Q: The target is a eukaryotic dynein light chain: MAQHALTAVIKLCEMEPEMQGFAIETGIRAAQDKSNEQEIASYIKKTFEEKYQPNWHCIVGRNFGAHVTFEAKNYIYFYIGQMGVLLFKSA

The starting nanobody, numbered sequentially along its chain, is: EVQLVESGGGLVQPGGSLRLSCAASGGTSKQNLLGWFRQAPGKEREFVAAIDTIILSVAYADSVKGRFTISADNSKNTAYLQMNSLKPEDTAVYYCAKDVYVTLDDWGQGTLVTVSS

Structure prediction before any mutation:
């Protein structure tokens, strides 16, 4: 299993600091361990649902626009390298 | 339990640089994440930067990317925040935190950074 350093940049965050940190760590670990964007998104969604309960949604990709409605304090948009990660909770 | 001591704050002119240090003492080998938050008067605490000291992955707020660099020296249990091209908007008390994924029991005193002419 190869480990390599990644850089994340938080673009927009409406989360408490603990949740924000967990999102970034989960995203970095997913990016290191998974083979494609769909697997990364699935890992992040499932990990968040295990800790913070359903329903979470995660979109991963290099070039997308998004506008979503989300439950307050349950939204983050960040990059890992050139890969965007949008994670939010909505029914 | 880990004790964290921040240092390196001060008064600096716009465009200047400062280097903050966060020295960790006590605690266990489980200390993977060190990070910086800041709080300006009348504003909410905001994330600045973090480093995973084992895999060396880093995270930055967009507002500081390209100007701030976080690093760690594991032999000294110390994380550093190199702050370049400082702006008045960077004025805040800067706090170090361990395990940035965990709610802090207590904020330390922090180190004040003032960017002013």
């Amino acid at each position: 299993m190869a480990q390599h350093a990644l850089t994340a940049v938080i673009k927009l965050c409406e989360m408490e600091p603990e949740m924000q940190g967990f999102a970034i760590e989960t995203g970095i670990r997913a990016a290191q361990d998974k083979s494609n964007e769909q697997e990364i998104a699935s890992y992040i969604k499932k990990t968040f649902e295990e800790k913070y309960q359903p329903n979470w949604h995660c979109i991963v990709g290099r070039n997308f626009g998004a506008h979503v409605t989300f439950e307050a304090k349950n939204y983050i948009y960040f990059y890992i390298g050139q890969m965007g990660v949008l994670l939010f909770k909505s029914a | 339990e880990v004790q964290l001591v921040e240092s390196g704050g001060g008064l600096v002119q716009p465009g200047g640089s400062l280097r903050l240090s966060c020295a960790a003492s006590g605690g266990t080998s489980k200390q993977n994440l060190l990070g910086w938050f800041r709080q300006a008067p009348g504003k909410e605490r905001e994330f600045v930067a973090a480093i995973d000291t084992i895999i060396l992955s880093v995270a930055y707020a967009d507002s500081v990317k390209g100007r701030f660099t976080i690093s760690a020296d594991n032999s000294k249990n110390t994380a550093y925040l190199q702050m370049n091209s400082l702006k008045p908007e960077d004025t805040a008390v800067y706090y170090c935190a361990k395990d940035v994924y965990v709610t802090l029991d207590d904020w330390g005193q922090g180190t004040l950074v003032t960017v002013s002419s």

A: All structures and binding outcomes here are computed predictions, with no affinity measurements behind them.

Q: True or false: Leu33 to Phe, Tyr101 to Gly and Val102 to Ile would favor binding over the starting design.

A: True, as predicted, so this variant becomes the current lead. In CDR1, Leu33 only grazes target Glu25, whereas Phe packs against helix residues Glu25 and Ile28. In CDR3, Gly101 gives up tyrosine's contacts with target Gly21 and Phe22, and position 102 still just brushes Glu18. Fuller helix coverage may help, but no replacement is isolated.

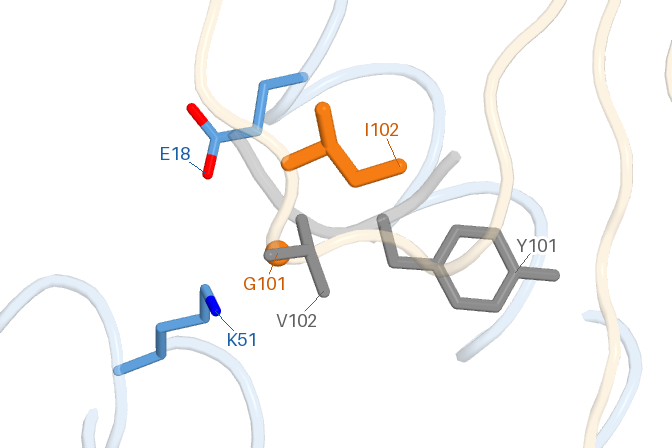
Tyr101 to Gly and Val102 to Ile near target Glu18 and Lys51, with old side chains gray, new ones orange and target residues blue. Dashes in these pictures mark polar contacts in a single prediction; a bond that most other predictions lack is treated as absent in the text.

Q: Were the binder to carry Ser57 to Arg, Ile102 to Val and Leu104 to Lys, how would it fare?

A: Likely far worse than the current lead, with no reliable complex predicted. Ser57 in CDR2 hydrogen-bonds to the target's Leu6 backbone and Gln32 while nestling against Leu6 and Ile28. Arginine may be too long for that spot. The two CDR3 positions have little target contact to lose.

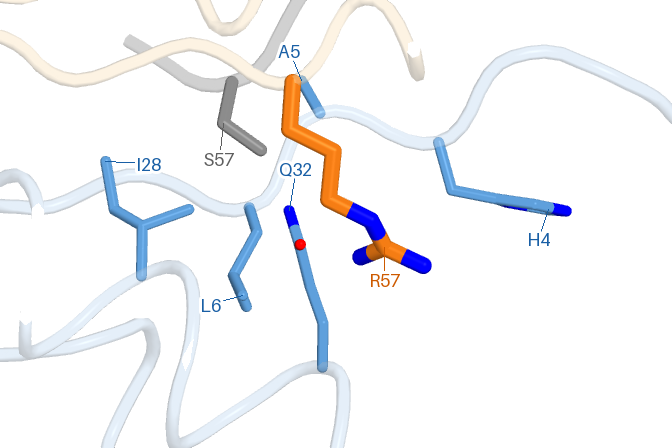
Ser57 to Arg beside target Leu6, Ile28 and Gln32.

Q: If the current lead acquires Ser57 to Trp and Leu104 to Phe, which way does binding move?

A: Downward, the predictions say. Trp57 reaches target Leu6, Ile24, Glu25 and Ile28 but loses both serine hydrogen bonds. The binder shifts, and its Phe33 leaves Ile28. Position 104 makes no lasting contact either way, suggesting that bulk at 57 poorly replaces those bonds.

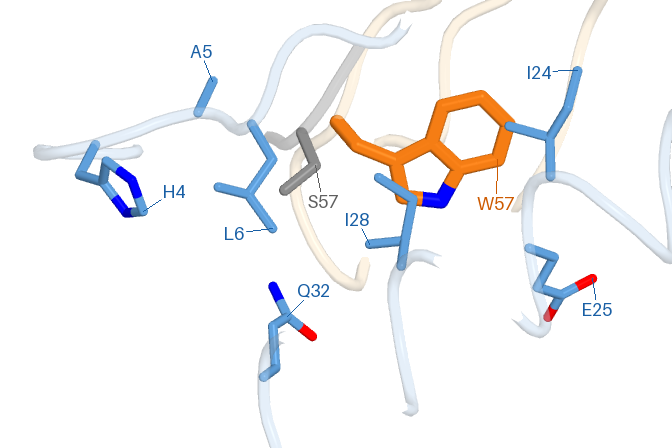
Ser57 to Trp among target Leu6, Ile24, Glu25 and Ile28.

Q: With Gly101 to Ser and Thr103 to Asn, is binding tighter or looser?

A: Neither; predicted binding is about the same, and the current lead stays. Ser101 meets target Phe22 and hydrogen-bonds to Glu25, while Asn103 remains peripheral. Binder Leu104 gains contact with Glu18, but binder Gln31 and Ile55 lose theirs with Arg29 and Gln3, so the changes may cancel.

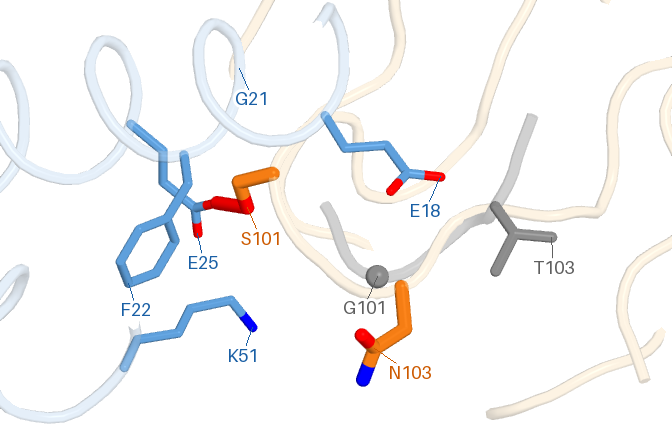
Gly101 to Ser and Thr103 to Asn near target Glu18, Phe22 and Glu25.

Q: True or false: Gln31 to Ala, Ile55 to Tyr and Ile102 to Tyr would favor binding.

A: False; predicted binding is essentially unaffected, so none is kept. Ala31 in CDR1 drops the contact with target Arg29, which seems dispensable. Tyr55 in CDR2 lies against Gln3 and Gln32 as isoleucine does, and Tyr102 still only skims Glu18. The rings find no new partners.

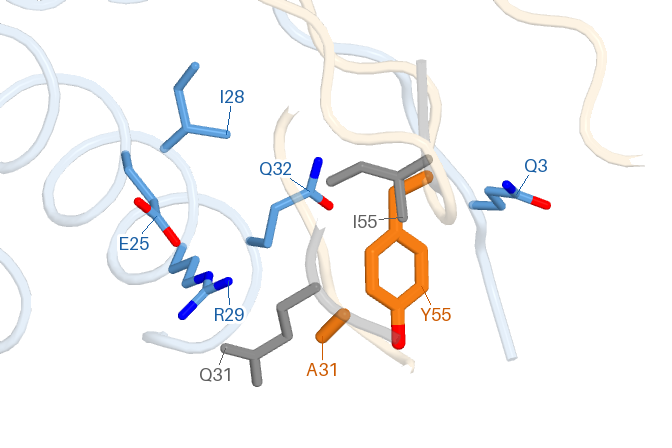
Ile55 to Tyr and Gln31 to Ala near target Gln3, Arg29 and Gln32.

Q: How would the binder fare with Ile55 to Ser, Val58 to Thr and Val100 to Leu?

A: Likely better, making this the current lead. Ser55 turns packing against target Gln32 into a hydrogen bond. Thr58 keeps the CDR2 backbone bonds to strand residues Leu6 and Ala8 and adds a bond to Thr7. Leu100 in CDR3 stays on Gly21 but leaves Phe22. Pairing hydroxyls with polar neighbors plausibly helps, though the credit cannot be divided.

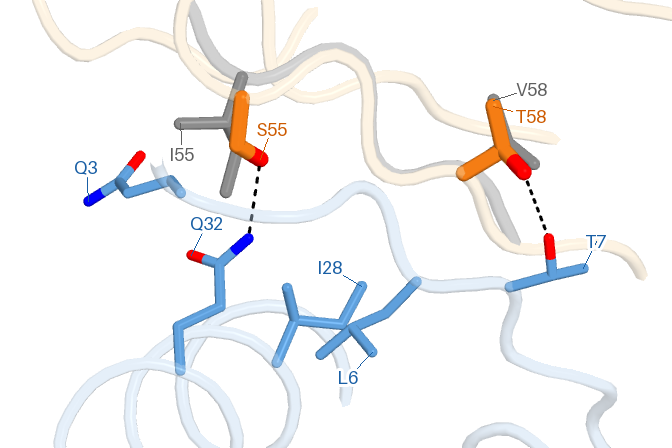
Val58 to Thr and Ile55 to Ser near target Thr7 and Gln32.

Q: If the current lead acquires Phe33 to Leu and Ala59 to Tyr, where does binding go?

A: Sharply downward, most likely; no dependable pose emerges. Phe33 covers target Glu25 and Ile28, and Ala59 in CDR2 sits against Ala8, amid the backbone pairing. Leu33 docks in the starting design, so crowding by tyrosine is the likelier cause.

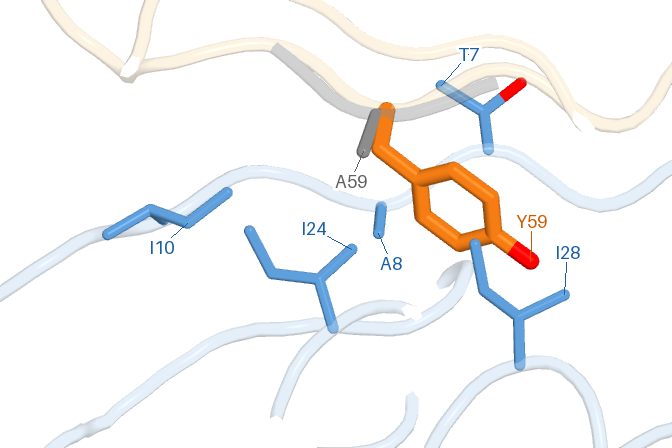
Ala59 to Tyr, laid onto the earlier pose, near target Ala8, Ile10 and Ile24.

Q: Do Ile54 to His, Leu56 to Phe and Ser57 to Met tighten or loosen binding?

A: They are predicted to loosen it. His54 loses a faint contact with target Gln3, and Phe56, like leucine, hardly reaches Ala5. Met57 rests on Leu6, Ile28 and Gln32 without serine's hydrogen bonds. Binder Asp52 picks up a bond to Gln32, apparently too little to compensate.

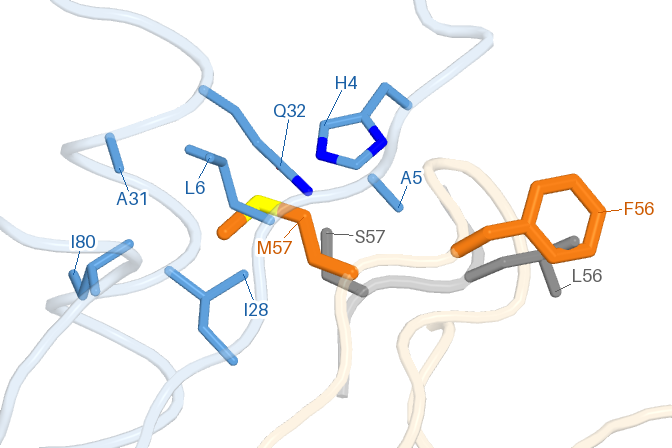
Ser57 to Met and Leu56 to Phe near target Ala5, Leu6, Ile28 and Gln32.

Q: True or false: Thr58 to Asn, Ala59 to Thr and Gly101 to Trp would favor binding.

A: False; they are predicted to disfavor it strongly, leaving no convincing complex. In the current lead, Thr58 and Ala59 line the target strand, and Gly101's backbone bonds to target Lys51. Asparagine suits strands less well, and the other two add bulk, so any could be responsible.

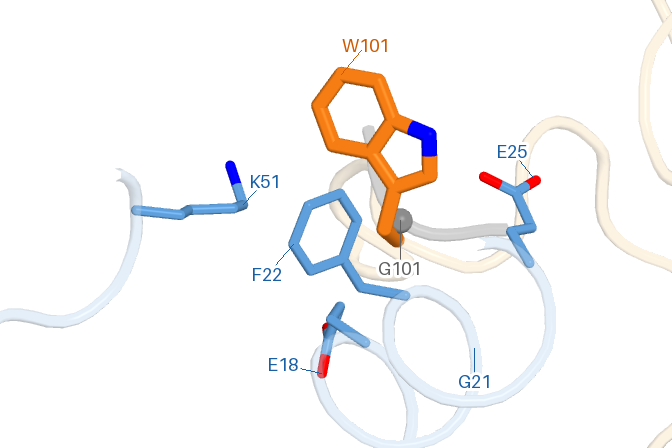
Gly101 to Trp near target Glu18, Phe22 and Lys51.

Q: Were it to carry Gln31 to Ala, Phe33 to Asn and Leu100 to Tyr, how would it do?

A: Likely much worse, with no trustworthy docking. Ala31 cannot keep glutamine's hydrogen bond to target Arg29, though an earlier variant tolerates it. More suspect are polar Asn33, replacing the ring on Glu25 and Ile28, and bulky Tyr100 facing Gly21.

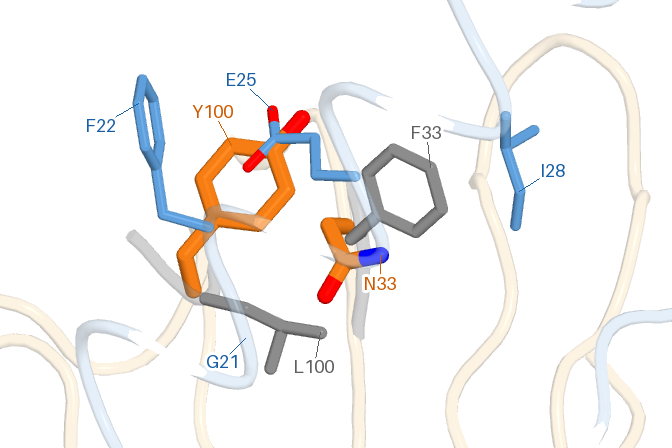
Leu100 to Tyr and Phe33 to Asn, laid onto the earlier pose, near target Gly21, Glu25 and Ile28.

Q: Which way does binding move with Ser55 to Arg, Ser57 to Pro and Gly101 to Asn?

A: Downward, by prediction. Arg55 gains a salt bridge to target Asp33, but both serines' bonds to Gln32 disappear. Pro57 keeps its packing and loses the bond to Leu6. Asn101 trades the Lys51 bond for contact with Phe22. The lost bonds seem to outweigh the new charge pair.

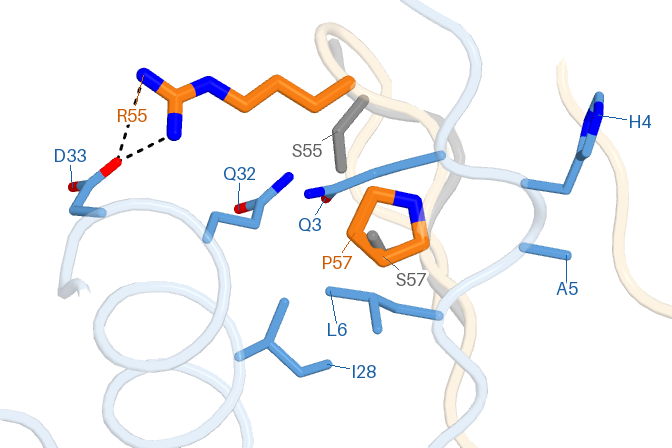
Ser57 to Pro and Ser55 to Arg near target Leu6, Gln32 and Asp33.

Q: Is binding tighter or looser with Gln31 to Val, Ser55 to Met and Leu100 to His?

A: Looser, in the model. Val31 loses the hydrogen bond to target Arg29, and Met55 touches Gln32 without bonding to it. His100 still meets Gly21, though a polar ring may suit that spot less than leucine does.

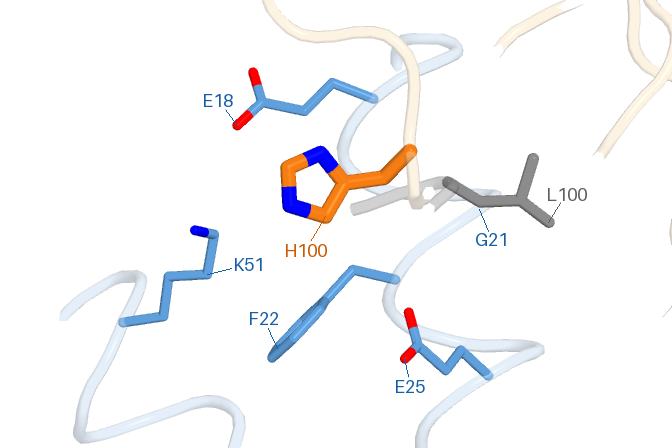
Leu100 to His near target Gly21, Phe22 and Glu25.

Q: True or false: Ile54 to Phe, Ala59 to Leu and Leu100 to Ser would favor binding.

A: False; predicted binding falls steeply and no pose is credible. Ile54 has only a marginal contact with target Gln3. Leu59 may overfill the space by Ala8, echoing the other enlargements there, while Ser100 offers less nonpolar cover for Gly21.

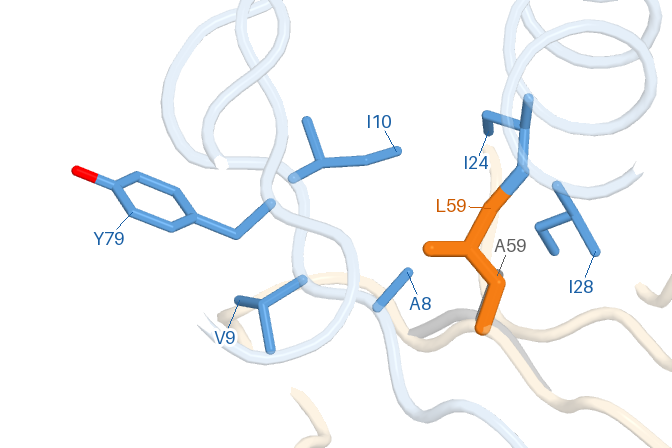
Ala59 to Leu near target Ala8, Ile10 and Ile24.

Q: How would the binder fare with Ile102 to Gly and Thr103 to Ala?

A: Likely better, and this becomes the current lead. Neither original CDR3 residue holds a steady target contact, and afterward Gly102 merely brushes Glu18. The contacts do not explain the gain; smaller residues might let the loop settle more easily.

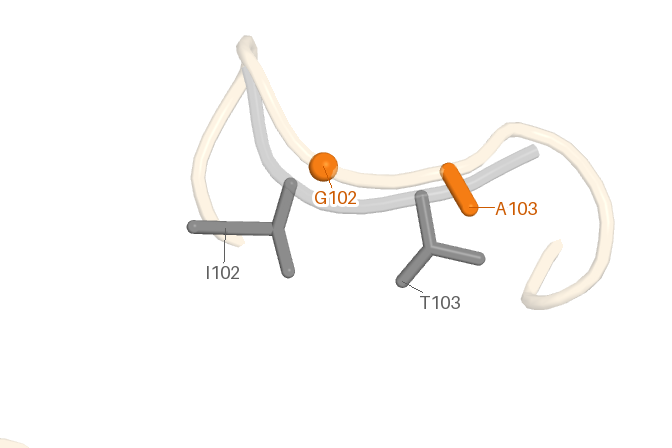
Ile102 to Gly and Thr103 to Ala, with no target residue close enough to draw.

Q: If the current lead acquires Ser57 to Ala and Asp105 to Thr, where does binding go?

A: Downward, most likely. Ala57 keeps contact with target Leu6 but loses Ile28 and both hydrogen bonds. Position 105 in CDR3 stays clear of the target, which suggests that serine's hydroxyl matters as well as its small size.

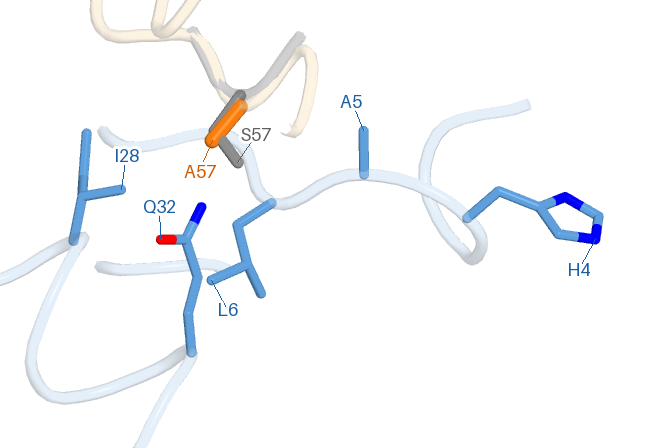
Ser57 to Ala beside target Leu6, Ile28 and Gln32.

Q: Do Phe33 to Glu, Ser57 to Lys and Thr58 to Val tighten or loosen binding?

A: They are predicted to loosen it greatly, with no reliable pose. Glu33 would put a negative charge beside target Glu25, and Lys57 a long chain in serine's snug site. Val58 cannot make threonine's bond to Thr7, but earlier designs dock with it, so the other two are likelier causes.

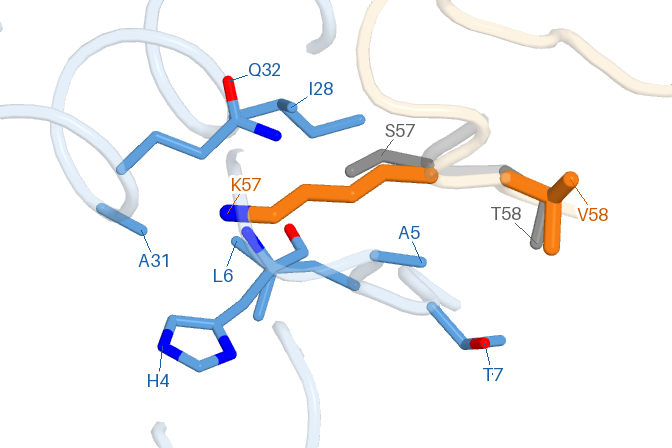
Ser57 to Lys and Thr58 to Val, laid onto the earlier pose, near target Leu6, Thr7 and Gln32.

Q: True or false: Phe33 to Leu and Leu100 to Ile would favor binding.

A: True, as predicted, and both are kept. Leu33 contacts target Ile24 and Glu25 instead of Glu25 and Ile28, while Ile100 stays on Gly21. Binder Glu44 loses a salt bridge to Lys73 and binder Gly101 its bond to Lys51, so the contacts leave the gain unclear. The result does point to Tyr59 as the problem in the earlier variant with Leu33.

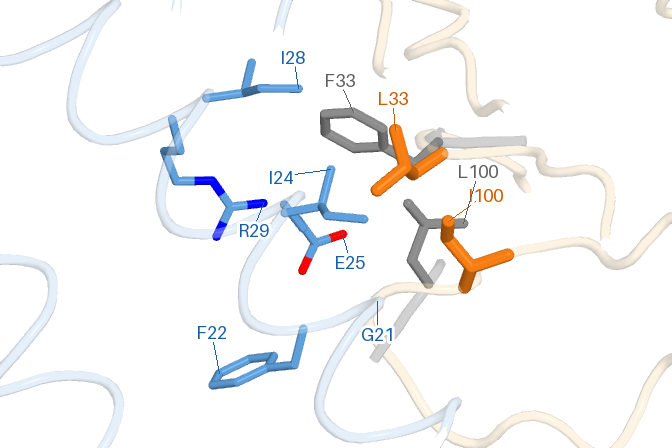
Leu100 to Ile and Phe33 to Leu near target Gly21, Ile24 and Glu25.

Q: Which design is best overall?

A: That last variant, predicted to bind far better than the start, with a confidently modelled interface: EVQLVESGGGLVQPGGSLRLSCAASGGTSKQNLLGWFRQAPGKEREFVAAIDTISLSTAYADSVKGRFTISADNSKNTAYLQMNSLKPEDTAVYYCAKDIGGALDDWGQGTLVTVSS

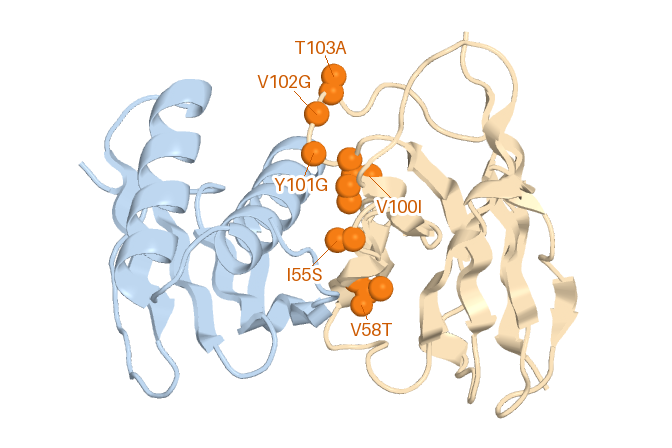
The final complex, target pale blue and binder pale orange, with side chains that differ from the start as orange spheres.

Q: What does this target want from a binder?

A: The predictions favor backbone pairing along target Leu6 to Ile10, through binder Thr58, Tyr60 and Asp62, with Asp62 also forming a salt bridge to Lys11. Framework Phe37 and Phe47 cover target Pro17, Ile10, Gln20 and Ile24.

In CDR2 they favor small side chains: Ser57 bonding to target Leu6 and Gln32, Ser55 to Gln32, Thr58 to Thr7, and Ala59 against Ala8. The target helix seems to prefer leucine or phenylalanine at binder position 33 and an aliphatic residue at 100, with small residues at 101 to 103.

They disfavor replacing Ser57, enlarging Ala59, and placing polar residues at 33 or 100, although each of these inferences rests on variants with several replacements.